This target presents a mixed surface. Leucine, isoleucine and methionine side chains on its helices need to be covered by something hydrophobic, yet serine, threonine, asparagine and charged residues sit among them. A binder has to bury the greasy patches without stranding the polar groups or crowding the space between the two proteins.

The target is an Hpt domain-containing protein from an unclassified Psychrosphaera, and the sequence shown may be only one domain of it. Hpt domains typically pass phosphate through a histidine in bacterial signalling. The binder is a nanobody, a single antibody domain that makes contact mainly through three loops, CDR1, CDR2 and CDR3. Structures and outcomes here are all computed, not measured, so every statement about binding is a forecast from a model.

Target sequence: MAIDGISQIDGFDTGLGIKNCMDDESLYLSIVGMYVTQLKQNVIDLQAQFDLSDWESYGKTCHSIKGASASVGAVKIQQESSVLEAAGKNSDELTISDLHNEFLQLLSTTYEALESL

Starting nanobody, the first parent sequence: QVQLVESGGGLVQPGGSLRLSCAASGSTSGVIIMGWYRQAPGKQRELVAHILSNGYTLYADSVKGRFTISRDNAKNTVYLQMNSLKPEDTAVYYCNEVYGRDDDDGFYPYFNESSWGQGTQVTVSS

Co-folded model of the target and the binder:
Amino acid sequence: MAIDGISQIDGFDTGLGIKNCMDDESLYLSIVGMYVTQLKQNVIDLQAQFDLSDWESYGKTCHSIKGASASVGAVKIQQESSVLEAAGKNSDELTISDLHNEFLQLLSTTYEALESL
Amino acid sequence: QVQLVESGGGLVQPGGSLRLSCAASGSTSGVIIMGWYRQAPGKQRELVAHILSNGYTLYADSVKGRFTISRDNAKNTVYLQMNSLKPEDTAVYYCNEVYGRDDDDGFYPYFNESSWGQGTQVTVSS
């Protein structure tokens, strides 16, 4: 699994992620592995929360995605999860409905790309 | 202060096996990654294996299929089973723990918050 492969995924700043890991590339790769596991569970949770109209939990799940994404340098997911976190906190179901499927596709495409490396 | 103590190193013939152990004394609260690094003379320290709090493992390409990392949470101990040893595996092996956060705000290591053992020598020679 090479850093170059991760850097080619849209919305990843591996320089930032590696810096967050004490400039240790091997540590960074381990943290990315943990991130993949989290994203898989997040997709499951977000779909369940969406189906139940549980916007508070939806917002909390997006908050968690935002923090984990910042740690690994996944800046695109970080930005989009920040928008949906705020929508969840405000029970803004129109915004959530507009963005939900595309967001889950982004998460799923991302963890699949990371796993293929 | 957490102290990490490695054991199980020694001299072994090529093709042989060793099992390294790393026992942690003190609080292990907040440990999110445990691992093994090694350093051969004249080379930089390199990752051998990590095991994360969720069970995910990562191995250096040079040891995949030959080495296995595992942990015993009840004993605060991490192990490295080394099979099919080669002369190029000769190095000082260091245990490492990385502290960090794994909660609903995300997961990431704390900067400058890791612990290292003093190392155990592994020598693979006929």

Residues are numbered sequentially along each chain, not by an antibody scheme. Each candidate is compared with the current parent sequence, which changes only when a candidate replaces it.

## Leu52Met in CDR2

Leu52 is a binder residue in CDR2. Can a straighter, more flexible hydrophobic chain do the same job? Leu52Met is predicted to be tolerated, with no real change, and the parent sequence keeps Leu52. Both side chains pack on the target's Ser30 and Met34. Elsewhere, the binder's His50 loses its packing on Leu27, and Pro109 loses its packing on Ile31. The similar size and greasiness of leucine and methionine probably explain the neutral result.

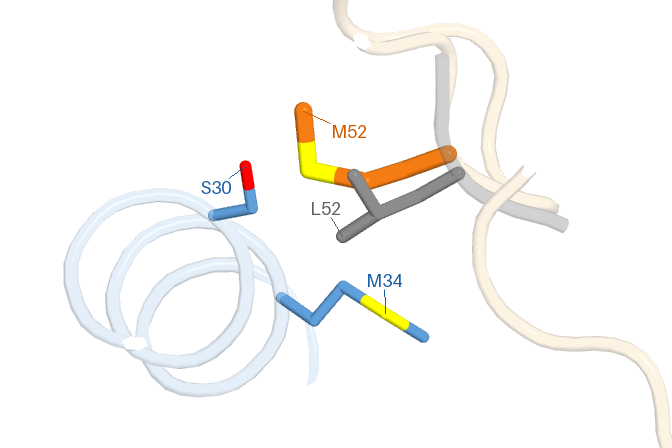
Leu52Met with the target's Ser30 and Met34; the old side chain is gray, the new one orange and the target's residues blue. In every panel, a dashed line is a polar contact in that particular model; the text follows the consensus of the predictions, so the two can differ.

## Phe107Tyr in CDR3

Phe107 lies in the long CDR3 loop. What does adding a hydroxyl to its aromatic ring do? The model expects Phe107Tyr to be neutral, so phenylalanine stays. In the parent sequence, Phe107 packs on the target's Ile31 and Met34, while its backbone hydrogen-bonds to Ser71. Tyr107 holds none of these contacts reliably, though the binder's Pro109 now packs on Ser71. The contacts alone would suggest a loss, so they do not explain the even result.

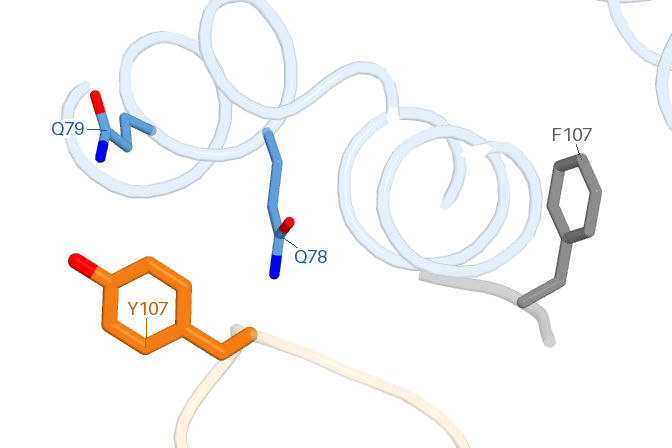
Phe107Tyr, with the old binder laid onto the new pose and the target's Gln78 and Gln79 drawn.

## Asn54Pro in CDR2

Proline is rigid and lacks asparagine's polar amide. Does CDR2 accept it at position 54? Asn54Pro is predicted to be tolerated, without gain, and is not carried forward. Asn54 packs on the target's Met34 in the parent sequence, whereas the model cannot place Pro54 with confidence. Since asparagine makes just that one contact here, it may have little to lose.

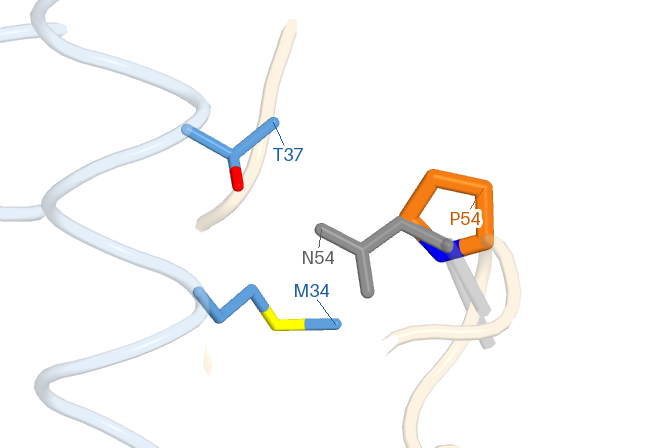
Asn54Pro, laid onto the earlier design's pose, with the target's Met34 and Thr37.

## Leu52Ile in CDR2

Back at position 52, what if the side chain keeps leucine's atoms but branches closer to the backbone? Little changes: Leu52Ile is predicted to be tolerated, and Leu52 remains in the parent sequence. Leucine's packing on the target's Ser30 and Met34 gives way to an isoleucine whose placement is uncertain. As with methionine, a hydrophobic chain of similar size probably makes for a near-even exchange.

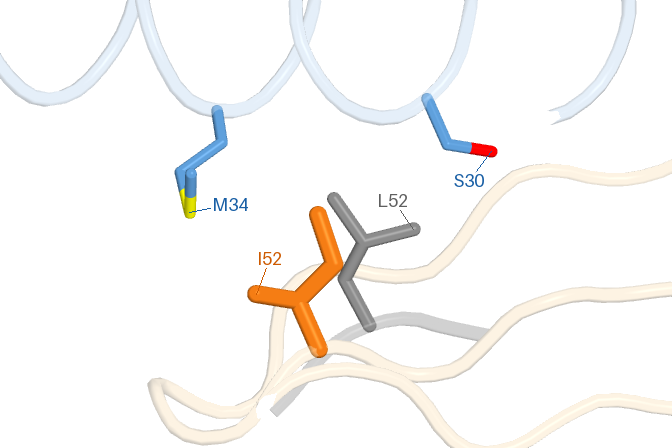
Leu52Ile with the target's Ser30 and Met34.

## Ile32Leu in CDR1

Ile32 is in CDR1, beside position 33. Does reshaping a hydrophobic side chain matter here? By prediction, Ile32Leu is neutral, and the parent sequence is unchanged. Neither the old nor the new residue keeps a lasting contact with the target, which fits a mild effect. Yet CDR3 shifts its contacts: Phe107 loses its packing on Ile31 and its backbone hydrogen bond to Ser71, and Pro109 no longer packs on Ile31. Why those losses carry no predicted penalty is unclear.

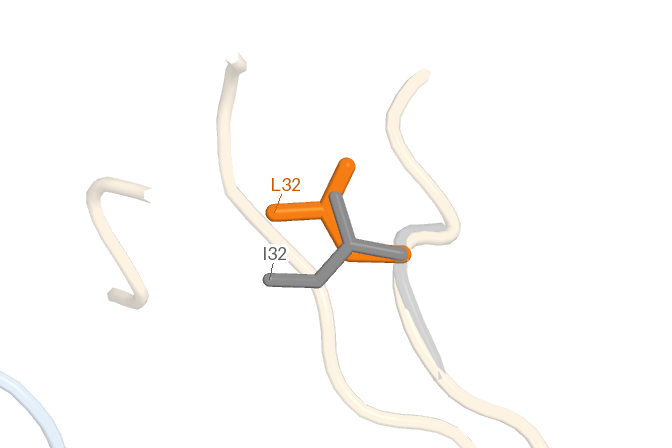
Ile32Leu, with the old binder laid onto the new pose; no target residue is close enough to be drawn.

## Ile33Tyr in CDR1

Next door, Ile33 is also hydrophobic. Could a large aromatic ring with a polar tip cover more of the target? Ile33Tyr is predicted to be damaging, so isoleucine is kept. Ile33 packs on the target's Leu27 and Ile31, while the model finds no dependable position for Tyr33. Tyrosine is probably too bulky for the space that isoleucine occupies.

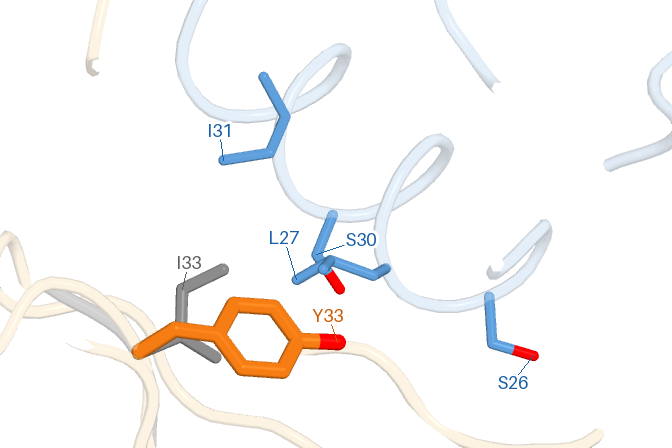
Ile33Tyr, laid onto the earlier design's pose, with the target's Ser26, Leu27, Ser30 and Ile31.

## Val98Gly in CDR3

Val98 stands near the start of CDR3. How much does its small hydrophobic side chain contribute? Removing it through Val98Gly is predicted to be damaging, and the parent sequence retains valine. Val98 packs on the target's Leu27, a contact that is not confidently modelled for Gly98. The likely reason is simple: glycine has no side chain with which to cover a leucine.

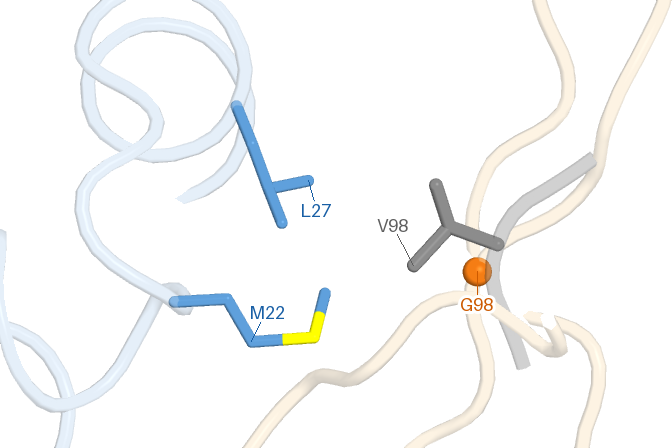
Val98Gly with the target's Met22 and Leu27.

## His50Lys in CDR2

His50 opens the CDR2 stretch. Would a longer, positively charged chain serve as well as an aromatic ring that can also hydrogen-bond? The computed answer is no: His50Lys is predicted to be damaging and is dropped. His50 packs on the target's Leu27 and Ser30 and also hydrogen-bonds to Ser30. Lys50 has no trustworthy placement. Lysine's charge is probably a poor match for a spot beside hydrophobic Leu27.

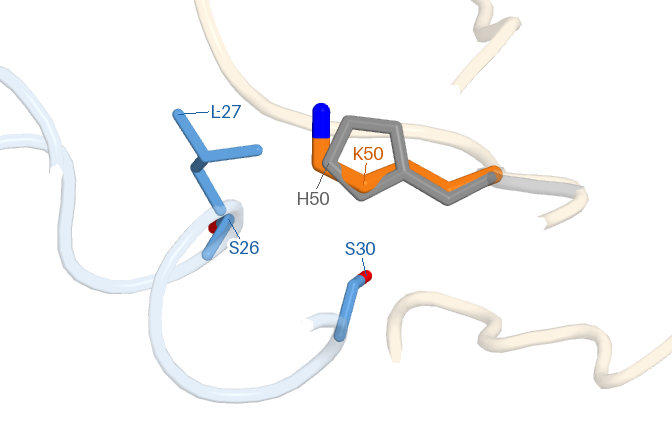
His50Lys, laid onto the earlier design's pose, with the target's Ser26, Leu27 and Ser30.

## Asp104Arg in CDR3

Asp104 belongs to an acidic run in CDR3. What happens when its charge is reversed? Asp104Arg is predicted to be tolerated, neither better nor worse, and aspartate stays. In the parent sequence this residue's backbone, not its side chain, hydrogen-bonds to the target's Ser64. Arg104 has no lasting contact. Because the acidic side chain makes no listed contact of its own, its charge may matter little.

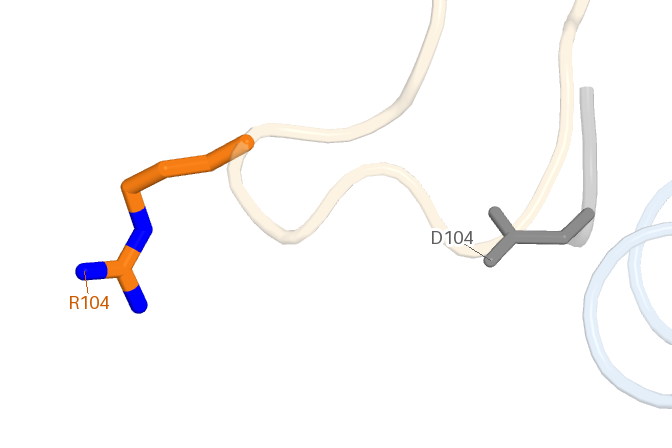
Asp104Arg, with the old binder laid onto the new pose; no target residue is close enough to be drawn.

## Ile33Val in CDR1

Position 33 returns, now with a slightly smaller side chain. Does trimming one carbon from isoleucine help or hurt? Ile33Val is predicted to be strongly advantageous, and Val33 is carried into the new parent sequence. Ile33 packs on the target's Leu27 and Ile31, whereas Val33 is listed only against Leu27. A contact count would not foresee this gain. A less crowded fit is a reasonable inference, in keeping with the poor forecast for bulky Tyr33.

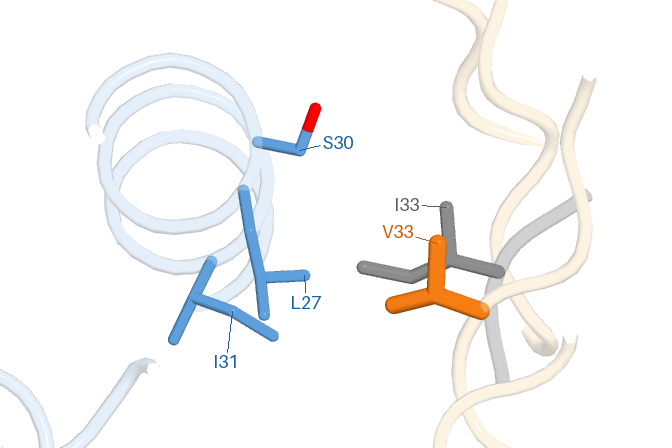
Ile33Val with the target's Leu27, Ser30 and Ile31.

## Ser53Ile in CDR2

Ser53 is a small polar residue in CDR2. With Val33 in place, can a larger hydrophobic one find something to cover? Ser53Ile is predicted to be tolerated but brings no benefit, so serine remains. Ser53 only grazes the target's Met34, and Ile53 gains no lasting contact. Extra greasy surface probably adds little where it has no partner.

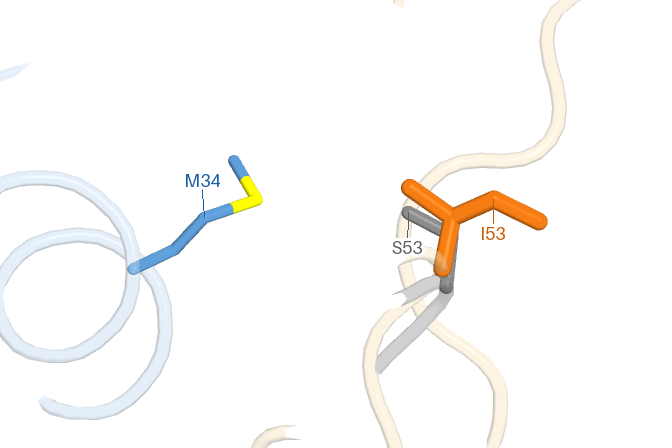
Ser53Ile with the target's Met34.

## Phe111Lys in CDR3

Phe111 lies toward the end of CDR3. Can a flexible, charged chain replace its broad aromatic ring? Phe111Lys is predicted to be strongly damaging, and the parent sequence keeps phenylalanine. Phe111 packs on the target's Asn20, while Lys111 cannot be positioned with confidence. Exchanging a large hydrophobic surface for a positive charge is the probable cause.

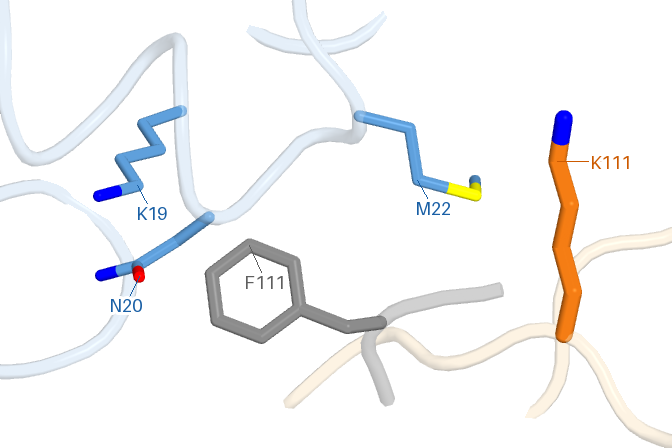
Phe111Lys, laid onto the earlier design's pose, with the target's Lys19, Asn20 and Met22.

## Phe107Ser in CDR3

Tyrosine has already been tried at position 107. What if the side chain becomes both small and polar? This time the forecast falls: Phe107Ser is predicted to be damaging, and Phe107 stays. In the current parent sequence Phe107 packs on the target's Met34, and Ser107 keeps no lasting contact. Tyr107 also lacked one, yet was tolerated, so the loss of bulk is a likelier reason than the lost contact.

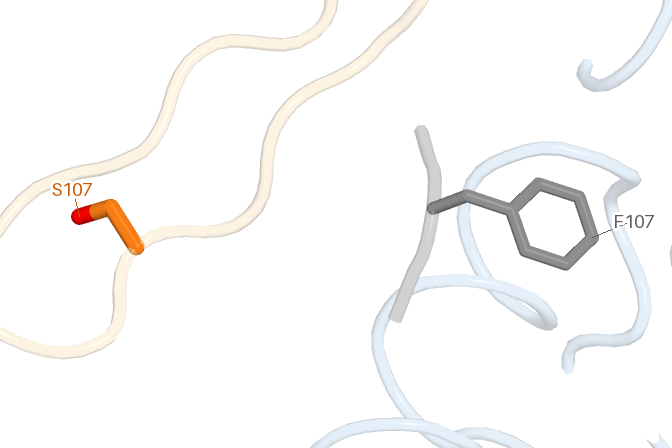
Phe107Ser, with the old binder laid onto the new pose; no target residue is close enough to be drawn.

## Phe107Ile in CDR3

Must position 107 be aromatic, or is hydrophobic bulk enough? Phe107Ile is predicted to be tolerated, roughly level with the parent sequence, which is left as it is. The packing of Phe107 on the target's Met34 disappears, and Ile107 forms no lasting contact in its place. Isoleucine does remain bulky and hydrophobic, which may be why it fares better than serine.

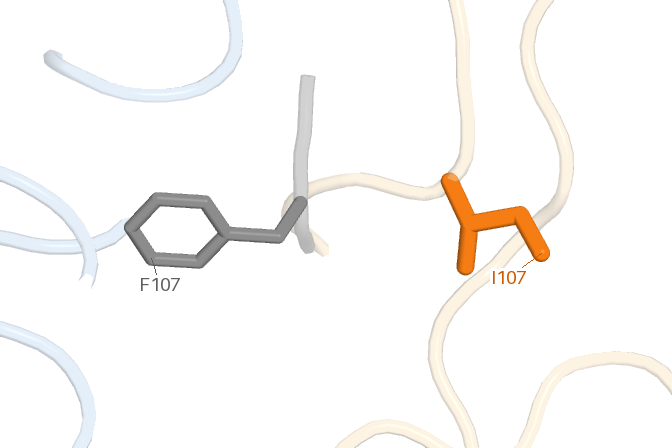
Phe107Ile, with the old binder laid onto the new pose; no target residue is close enough to be drawn.

## Leu52Thr in CDR2

Methionine and isoleucine have both stood in for Leu52. What does a smaller side chain with a hydroxyl do, now that Val33 is present? Leu52Thr is predicted to be strongly advantageous and joins Val33 in the parent sequence. Thr52 still packs on the target's Ser30 and Met34. Around it, the binder's Asn54 gains a side-chain hydrogen bond to the backbone of Met34 and packing on Thr37, while Phe111 gains packing on Ser71. Threonine's smaller size may let its neighbours settle closer.

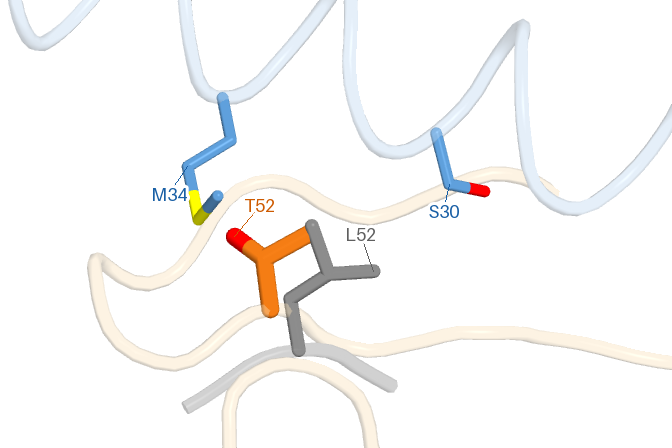
Leu52Thr with the target's Ser30 and Met34.

## The final sequence

The best design overall carries Ile33Val+Leu52Thr and is predicted to be strongly advantageous over the starting nanobody. Confidence in its modelled interface is moderate.

Final nanobody: QVQLVESGGGLVQPGGSLRLSCAASGSTSGVIVMGWYRQAPGKQRELVAHITSNGYTLYADSVKGRFTISRDNAKNTVYLQMNSLKPEDTAVYYCNEVYGRDDDDGFYPYFNESSWGQGTQVTVSS

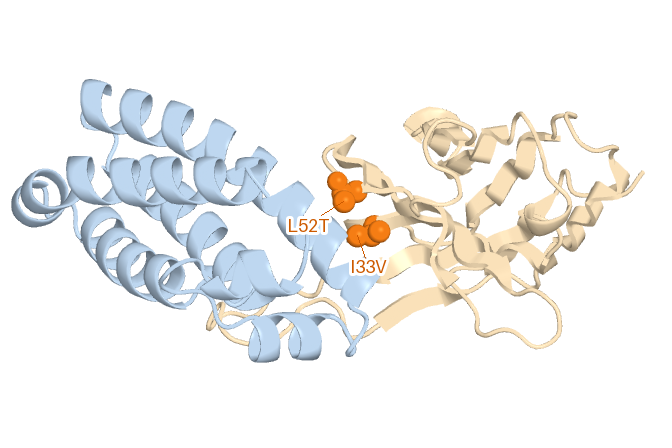
The whole final complex, with the target pale blue, the binder pale orange and the side chains that differ from the start shown as orange spheres.

## What this target wants from a binder

The predictions favor compact, well-fitted side chains at the centre of the interface. At position 33, valine is preferred to isoleucine, and tyrosine should be avoided. At position 52, threonine is favored, while leucine, methionine and isoleucine look interchangeable; threonine was tried only alongside Val33, so its benefit without that partner is unknown.

Around this centre, the predictions favor keeping His50 for Leu27 and Ser30, Val98 for Met22 and Leu27, and Phe111 for Asn20, Cys21, Ile31 and Ser71. Lysine at 50 or 111, and glycine at 98, are best avoided. Position 107 appears to need bulk more than aromaticity: tyrosine and isoleucine pass, serine does not.

Asn54 is worth keeping beside Thr52, where it reaches Met34 and Thr37, although proline was tolerated in the starting design. Positions 32, 53 and 104 accepted the single change tried at each. Tyr37, which hydrogen-bonds to Asp24, and Leu47, Tyr56 and Leu58, which pack on the target's helices, also belong to the final modelled interface, but their replacements remain untested.